# A nanobody against a CIA30 domain protein from Puccinia

Our target is a protein from the rust fungus Puccinia that contains an NADH:ubiquinone oxidoreductase intermediate-associated protein 30 (CIA30) domain. The site is built from strands and a long loop, with short helices nearby.

Here is the target sequence: MIVTHPGLCLFLFSIQLASLAPASLDIRRSNAPVVDDGQAENQDRAGTIKPFLVIFGSANRAWNTENWTEVSDTVRGGQSKAMLKYLDRSDRTAGVSLEGMLDTKTLGGAGFASQVYRHPISLPMADRYSAFFLEVEPVEEGHQGLVRTFTFGARDRPLGSPNESALTYQFDFQLPALVTVQRDSASTKLDQLVRISIPFNKLVPTFRGRPKSDEKPFDPHQITQISFMARSFFNHQSGPFLLNIRRLGLE

And here is the starting binder, a nanobody of 124 residues: QVQLQESGGGLVQAGESLRLSCAASGGTSSLYSMGWFRQAPGKEREFVASINLKSGGVYAMDFVKGRFTISRDNSKNTLYLQMNSLKPEDTAVYYCAASLSRYSHVYEGGYNYWGQGTQVTVSS

The predicted pose of the binder on its target:
């Protein structure tokens, strides 16, 4: 799923480029959680094991919303906002919620809000995987008709100086609606989660919000930034949004 | 292994209906979900709808709301897509897909088996 993408996200990533990064490329290693595939979970089906690796949302790699920072169109006088909250503060494996308001009135149809994780993540065996995955809740009928498309972003470029703009690899995805034909009383919320696969080769390299051709493929071995964003696509969506995420990982 | 065969495509006028069928054979007891994708000329393949074969949950993208209905015949391992009120923008090759993953996927990377596709063309 690829949608056209002119919008305000171009400018926000440039402005926030240096604020959370260490001053030196060598220092990033000391601050980053190392994600080791020795904790990869296995999926055994008909004698086939397909490993996947959780980055956030397992007991050993829990979400920590304090490590995420809002970046929104308020830097241009907009009114959009995004928060990242725990779904259950007593169980960090329950996931997080990206929630907020996408305002398109203040900036004439433009609007965006995101939450950004600006800490390096070292994935030394990342070549064993071909995609990110997200586990998300589907949209419930009647509630979530306003904002259905979200943008995943990742950076794989170390920053050379604090003020340098950086390439961001982006993937737009739409949440499906859950339309239940028959209710099973044994069904759980975990059974209703939807897995979104974000192949590394489908990530669109962008610089200041514009696609940039002729860039090398995304390299997952050392991620320097992750983001979740709601954006208007120039007045195509607006209003309250909710994206519930259980896990982020590689597959 | 699992083989999927679509049928039911064709040329129709805007406002008409079509019913697509997908017959699944081979190893089908291992499947967790089946669904429909579509690919318009020059576009990426996009998710339309799916059904989780274990829970019965149906997932659908917003653009099909009220017009398309996914269903299956449990006794025949056949998946259906009833498409009503067709519009020219529904013109695409429609693909049946099936997944071994216990997770419900809405992007093509989560599906292990694919049919050859059936063309649906909606003229105005």
């Amino acid at each position: 799923m690829i949608v056209t993408h002119p919008g305000l996200c171009l400018f926000l990533f440039s402005i926030q480029l240096a604020s959370l990064a260490p001053a030196s490329l060598d220092i990033r290693r000391s601050n980053a959680p190392v994600v080791d595939d020795g904790q990869a979970e296995n999926q055994d089906r008909a004698g086939t094991i397909k490993p996947f690796l959780v980055i956030f949302g397992s007991a050993n790699r829990a979400w920590n919303t304090e490590n995420w920072t809002e970046v929104s169109d308020t830097v241009r006088g907009g009114q959009s906002k995004a928060m990242l909250k725990y779904l259950d503060r007593s169980d960090r494996t329950a996931g997080v919620s990206l929630e907020g308001m996408l305002d398109t009135k203040t900036l004439g149809g433009a609007g965006f809000a995101s939450q950004v994780y600006r800490h390096p993540i070292s994935l030394p065996m990342a070549d064993r995987y071909s995609a990110f995955f997200l586990e998300v809740e589907p949209v419930e009928e009647g509630h979530q008709g306003l904002v259905r498309t979200f943008t995943f972003g990742a950076r794989d470029r170390p920053l050379g100086s604090p003020n340098e703009s950086a390439l961001t690899y982006q993937f737009d995805f739409q949440l499906p609606a859950l339309v239940t034909v028959q209710r099973d009383s044994a069904s759980t919320k975990l059974d209703q989660l939807v897995r979104i696969s974000i192949p590394f080769n489908k990530l669109v390299p962008t610089f200041r919000g514009r696609p940039k051709s002729d860039e090398k493929p995304f390299d997952p071995h050392q991620i320097t930034q992750i983001s979740f964003m709601a954006r208007s696509f120039f007045n195509h969506q607006s209003g309250p949004f909710l994206l519930n995420i259980r896990r982020l990982g590689l597959e | 292994q699992v083989q999927l065969q679509e049928s039911g495509g064709g040329l129709v006028q805007a406002g008409e209906s079509l019913r697509l069928s997908c017959a699944a054979s081979g190893g089908t007891s291992s499947l967790y979900s089946m669904g429909w994708f579509r690919q318009a000329p020059g576009k990426e393949r996009e998710f339309v709808a799916s059904i989780n074969l274990k829970s019965g949950g149906v997932y659908a993208m917003d653009f099909v709301k009220g017009r398309f209905t996914i269903s299956r015949d449990n006794s025949k391992n056949t998946l259906y897509l009833q498409m009503n009120s067709l519009k020219p923008e529904d013109t695409a090759v429609y693909y049946c897909a099936a997944s071994l993953s216990r997770y419900s996927h809405v992007y093509e990377g989560g599906y292990n088996y694919w049919g050859q596709g059936t063309q649906v063309t909606v003229s105005s």

Numbering runs sequentially along each chain, without an antibody scheme. At the start, the binder's CDR3 lies along the target strand around Arg195, while CDR2 and the neighbouring framework follow the target loop around Val179.

Nothing here is measured: the structures are computed, and the effect of each mutation is inferred from them. Each round mutates the best design so far, which we call the reference.

## CDR3 and the strand around Arg195

We begin with S99R and Y103F. Should the binder carry both, its predicted affinity falls sharply. Binder Ser99 has no steady contact, while Tyr103 rests against target Arg195. We are adding a bulky cation and removing a hydroxyl, but the variant cannot be placed reliably, so we cannot say which matters.

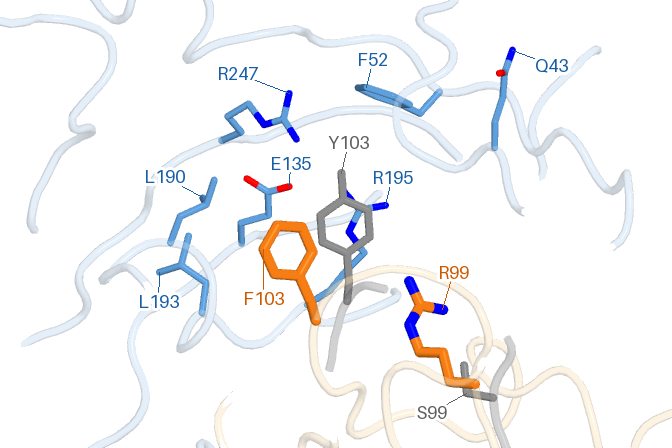
Y103F and S99R near target Glu135, Leu193 and Arg195, with old side chains gray, new ones orange and target residues blue. Here and below, any dashes link polar atoms that lie close in one sampled model; the discussion ignores those that don't recur across predictions.

Following L31F and S101V in round two, the binder is predicted to bind less tightly. Position 31, in CDR1, makes no lasting contact either way. In CDR3, Ser101 only grazes target Gln43, whereas valine packs against Glu41 and Gln43, and binder Arg102 gains a salt bridge to target Asp191. These added contacts do not explain the loss.

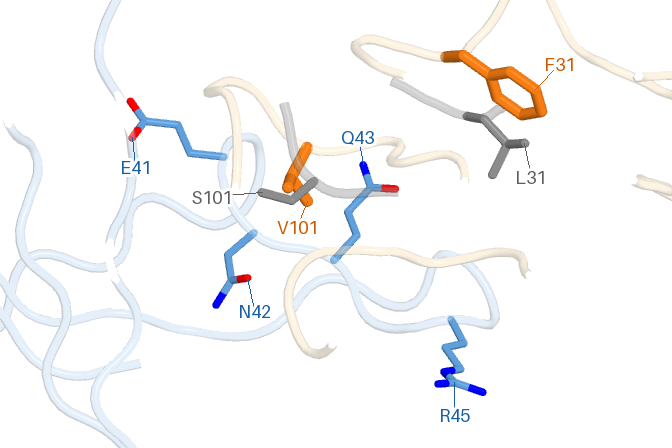
S101V and L31F, with target Glu41, Gln43 and Arg45.

Round three, with L31S, Y103R and G109S, gives a large predicted loss of affinity. Of the original residues, only Tyr103 holds a steady contact. An arginine there might be repelled by target Arg195, but with three mutations and no dependable structure, that is a guess.

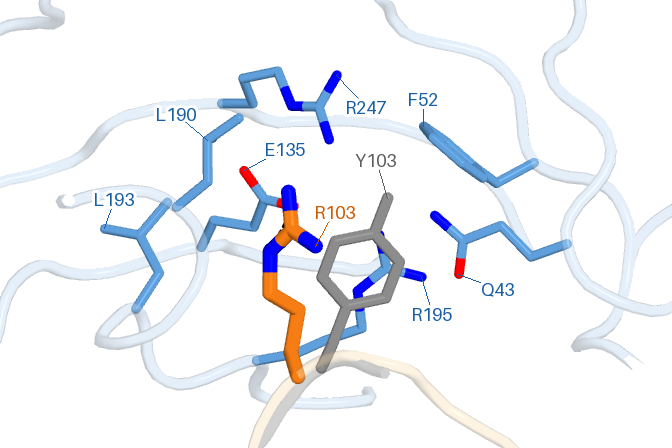
Y103R, with target Glu135, Arg195 and Arg247.

Next come V58A and H105V, and with these the expected affinity drops steeply. Val58, in CDR2, packs against target Val179 and hydrogen-bonds to it through the backbone. His105, in CDR3, leans on target Arg195. Shrinking both may weaken the two loops' hold at once, though the binding geometry is too uncertain to check.

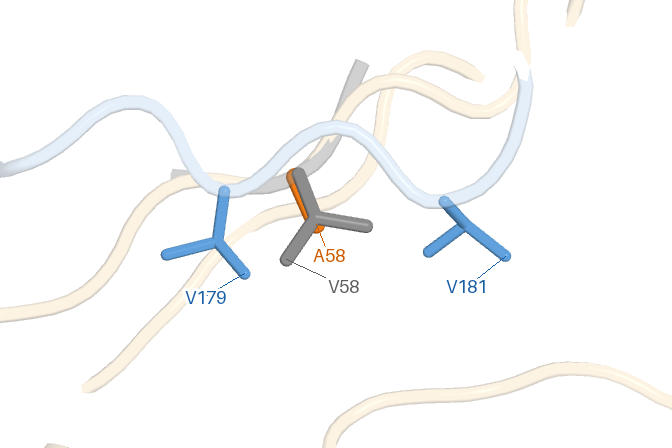
V58A, laid onto the earlier design's pose, beside target Val179 and Val181.

Following Y103M and S104T in round five, the binder is predicted to bind much more tightly. Where tyrosine reaches just target Arg195, methionine also packs against Glu135, Leu193 and Val194. Its flexible chain plausibly fits where a rigid ring cannot. Thr104 keeps serine's backbone hydrogen bond to target Arg195, and its branched side chain tends to favor strands. Either could contribute, and we carry both into the new reference.

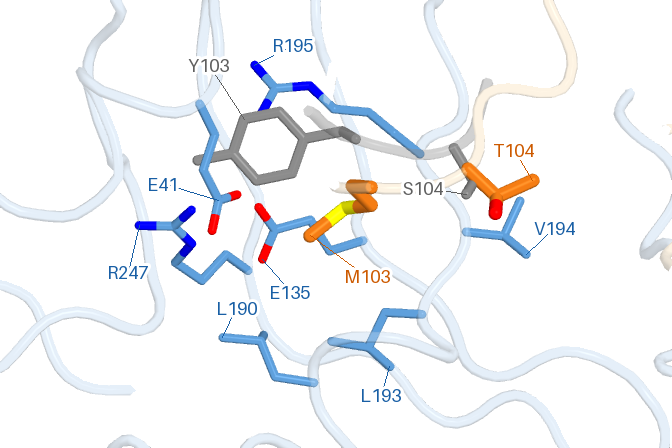
Y103M and S104T, with target Glu135, Leu193, Val194 and Arg195.

## CDR2, CDR3 and the stretch from Leu178 to Asp191

Round six pairs V58A with R102P, and the result is a large predicted loss. Alanine keeps the backbone bond to target Val179, but gives up valine's packing there and a backbone bond to Thr180. Proline at 102 loses arginine's salt bridge to target Asp191 and finds no steady replacement. Both losses could count.

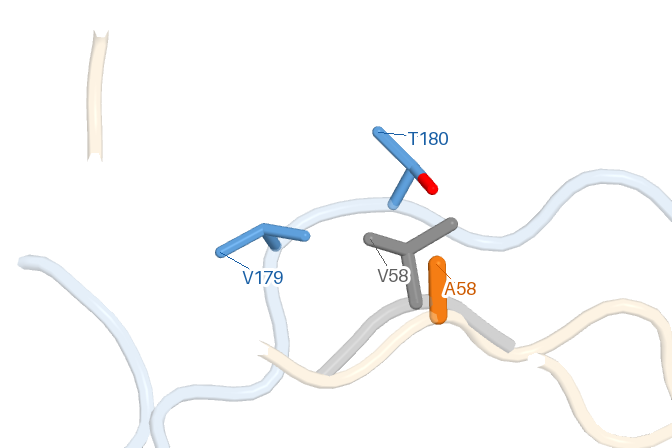
V58A beside target Val179 and Thr180.

Should the binder instead carry V58P, M103F and H105I, its computed affinity falls heavily, and no trustworthy pose emerges. Proline has no amide hydrogen, so it could disrupt the backbone pairing with target Val179 and Thr180. Meanwhile, both CDR3 mutations replace side chains that rest on target Arg195. We cannot separate these effects.

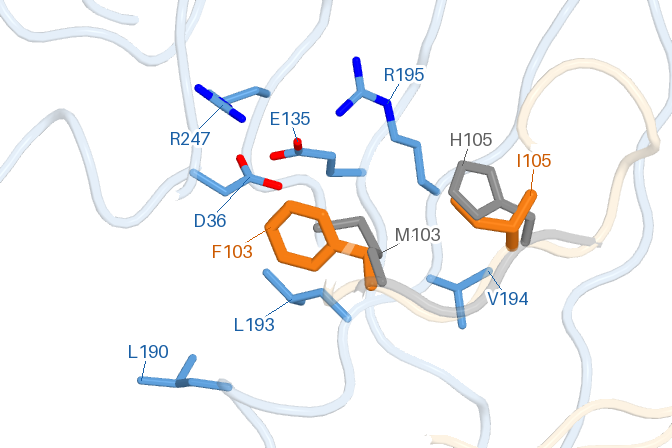
M103F and H105I, with target Glu135, Leu193, Val194 and Arg195.

Following G57K and G109P in round eight, we expect much weaker binding. Both glycines only brush the target. Lys57 now packs on target Leu178 and Pro109 on Ser197, but binder Val58 loses its backbone bond to target Thr180. A charge beside leucine, or a stiffened CDR3, may cost more than the new packing returns.

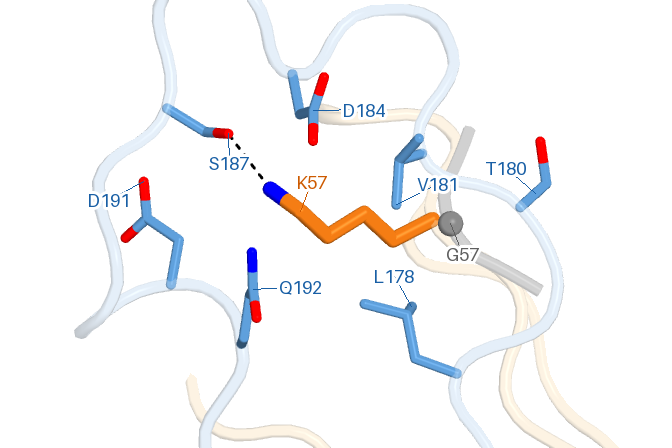
G57K, with target Leu178, Thr180 and Asp191.

Round nine, N52G with R102I, brings a large loss in predicted affinity. Asn52, in CDR2, just reaches target Asp191, and glycine makes no steady contact. Ile102 packs on target Leu190 and Asp191 but cannot form arginine's salt bridge, and binder Met103 slips off target Val194. Hydrophobic contact may be a poor substitute for charge here.

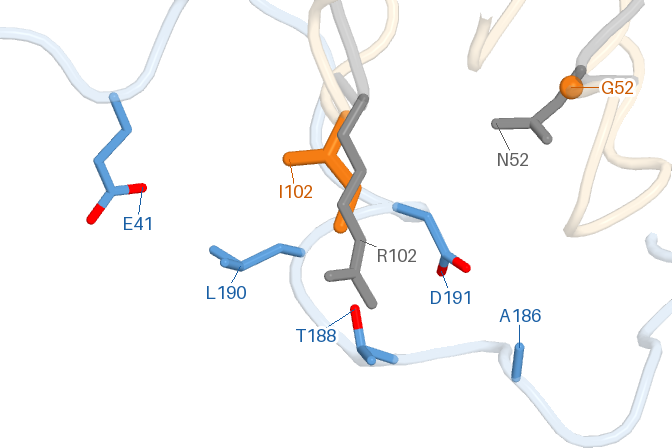
R102I and N52G, with target Leu190 and Asp191.

With R102E and G109E in round ten, the modelled affinity falls. Position 102 trades its salt bridge to target Asp191 for a glancing touch on Glu41, putting an acid among acids. Glu109 packs on target Pro199, and both it and binder Glu108 form salt bridges to target Lys202. Apparently these do not compensate.

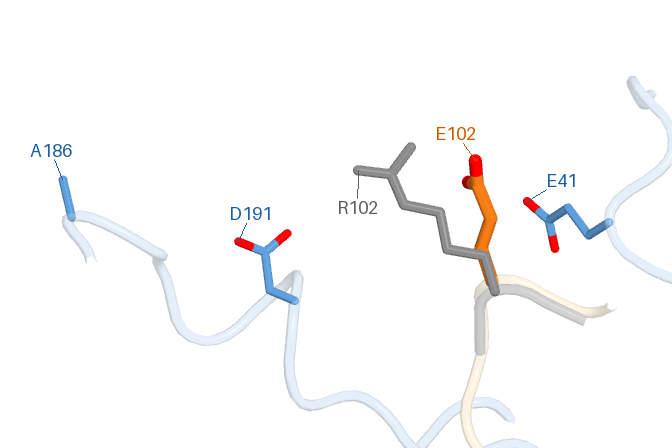
R102E, with target Glu41 and Asp191.

Following S55H and G109S in round eleven, the binder is predicted to bind more tightly. Ser55, in CDR2, merely skims the target loop. The longer histidine packs on target Ser187 and Asp191 and hydrogen-bonds to the Asp191 backbone. Ser109 replaces glycine's faint contact with target Lys50 by a hydrogen bond to Ser197. Both seem suited to these polar surroundings, and both enter the reference.

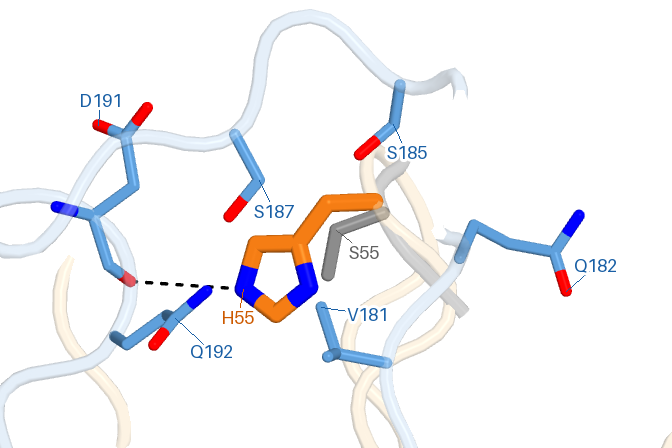
S55H, with target Gln182, Ser187 and Asp191.

## The patch formed by Pro138, Leu178 and Val194

Round twelve combines Y59F and R102P, for a large predicted loss. Tyr59, in CDR2, sits on target Pro138, Leu178 and Val194 and hydrogen-bonds to the backbone of Gln192. Phenylalanine keeps the packing but lacks that bond. Arg102, which in this reference rests on target Glu41, becomes a proline that hardly reaches Leu190 and Asp191. Proline also featured in round six, making it a suspect.

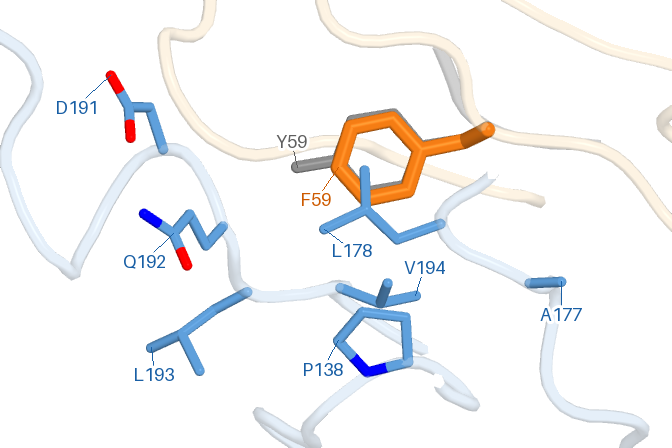
Y59F, with target Pro138, Leu178, Gln192 and Val194.

Should the binder carry Y59H and V106L, its predicted affinity declines. His59 preserves tyrosine's packing and hydrogen bond. Leu106, in CDR3, keeps valine's contacts with target Pro176 and Val194, adding Ile196 and a backbone bond to Arg195. Binder His55 loses its bond to target Asp191, but otherwise the contacts offer little explanation. Perhaps histidine is too polar for this patch.

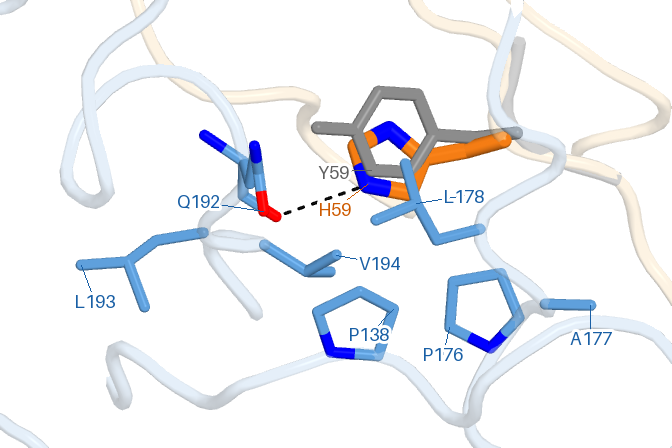
Y59H, with target Pro138, Leu178, Gln192 and Val194.

Following Y59F and L100G in round fourteen, we again expect looser binding. Phe59 packs as before, without the bond to target Gln192. Leu100 lightly touches target Ala40, Gln43 and Asp44, and glycine retains only the touch on Gln43. Glycine might make CDR3 too flexible, although nothing isolates that effect.

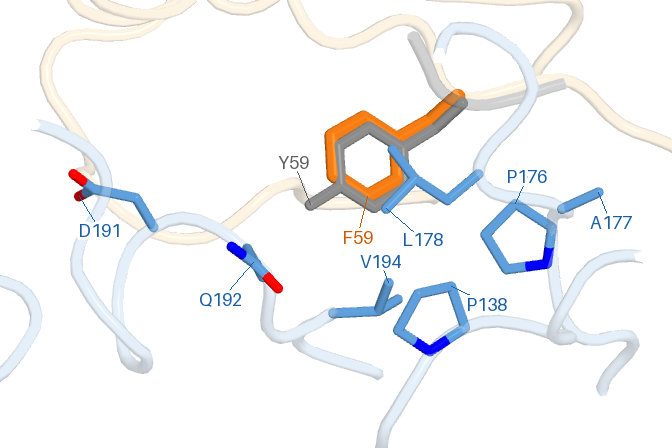
Y59F amid target Pro138, Leu178 and Val194.

Round fifteen brings G57L, Y59F and Y107D, and a predicted gain in affinity. Where glycine scarcely meets target Leu178, leucine packs against it and Asp191. Phe59 again keeps the ring's packing and drops the hydrogen bond. Asp107, in CDR3, exchanges tyrosine's packing on target Phe171 and Ile196 for contact with Ser197, including a hydrogen bond to its backbone. Binder His55 loses its bond to the target Asp191 backbone but gains one to Asp184. The credit cannot be divided, and all three mutations are kept.

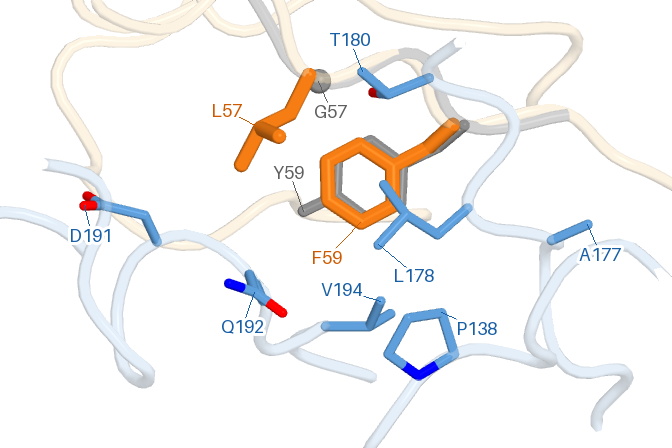
Y59F and G57L, with target Pro138, Leu178, Asp191 and Val194.

## The interface as a whole

That gives us the best design, carrying S55H, G57L, Y59F, Y103M, S104T, Y107D and G109S. Its modelled interface is confident, and it is predicted to bind far more tightly than the starting nanobody.

Here is its sequence: QVQLQESGGGLVQAGESLRLSCAASGGTSSLYSMGWFRQAPGKEREFVASINLKHGLVFAMDFVKGRFTISRDNSKNTLYLQMNSLKPEDTAVYYCAASLSRMTHVDESGYNYWGQGTQVTVSS

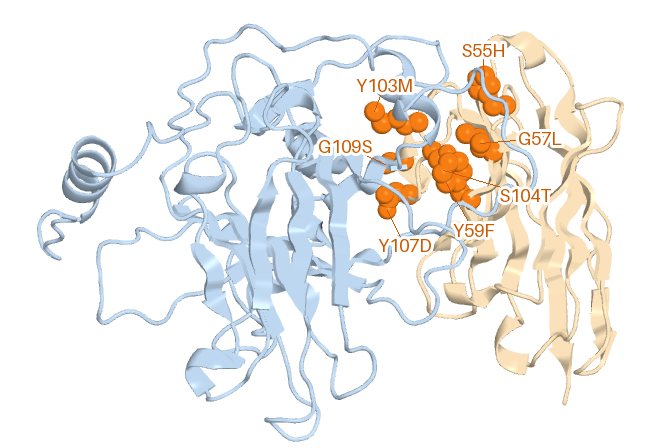
The whole final complex, with the target pale blue, the binder pale orange and side chains that differ from the start as orange spheres.

So what does this target want? Every variant changes several positions, so we are reading tendencies. The predictions favor backbone pairing in two places: binder Val58 and Ala60 with target Val179 and Ala177, and binder Thr104 and Val106 with the target strand around Arg195. Binder framework residues Glu44 and Asp62 add salt bridges to target Lys202 and Arg148.

In CDR2, they favor histidine at 55 against the polar target loop, leucine at 57 beside target Leu178, and valine at 58. Position 59 suits a hydrophobic aromatic ring, whose hydroxyl appears dispensable in the final combination.

In CDR3, they favor arginine at 102 near target Asp191, flexible methionine at 103, and histidine at 105 against target Arg195. Small polar residues at 107 and 109 accompany predicted gains, though Ser109's hydrogen bond does not persist in the final model.

As for what to avoid, the predictions disfavor variants that replace binder Arg102, Val58 or His105, put phenylalanine or arginine at 103, or introduce proline into these loops. And more contacts alone do not mean tighter predicted binding.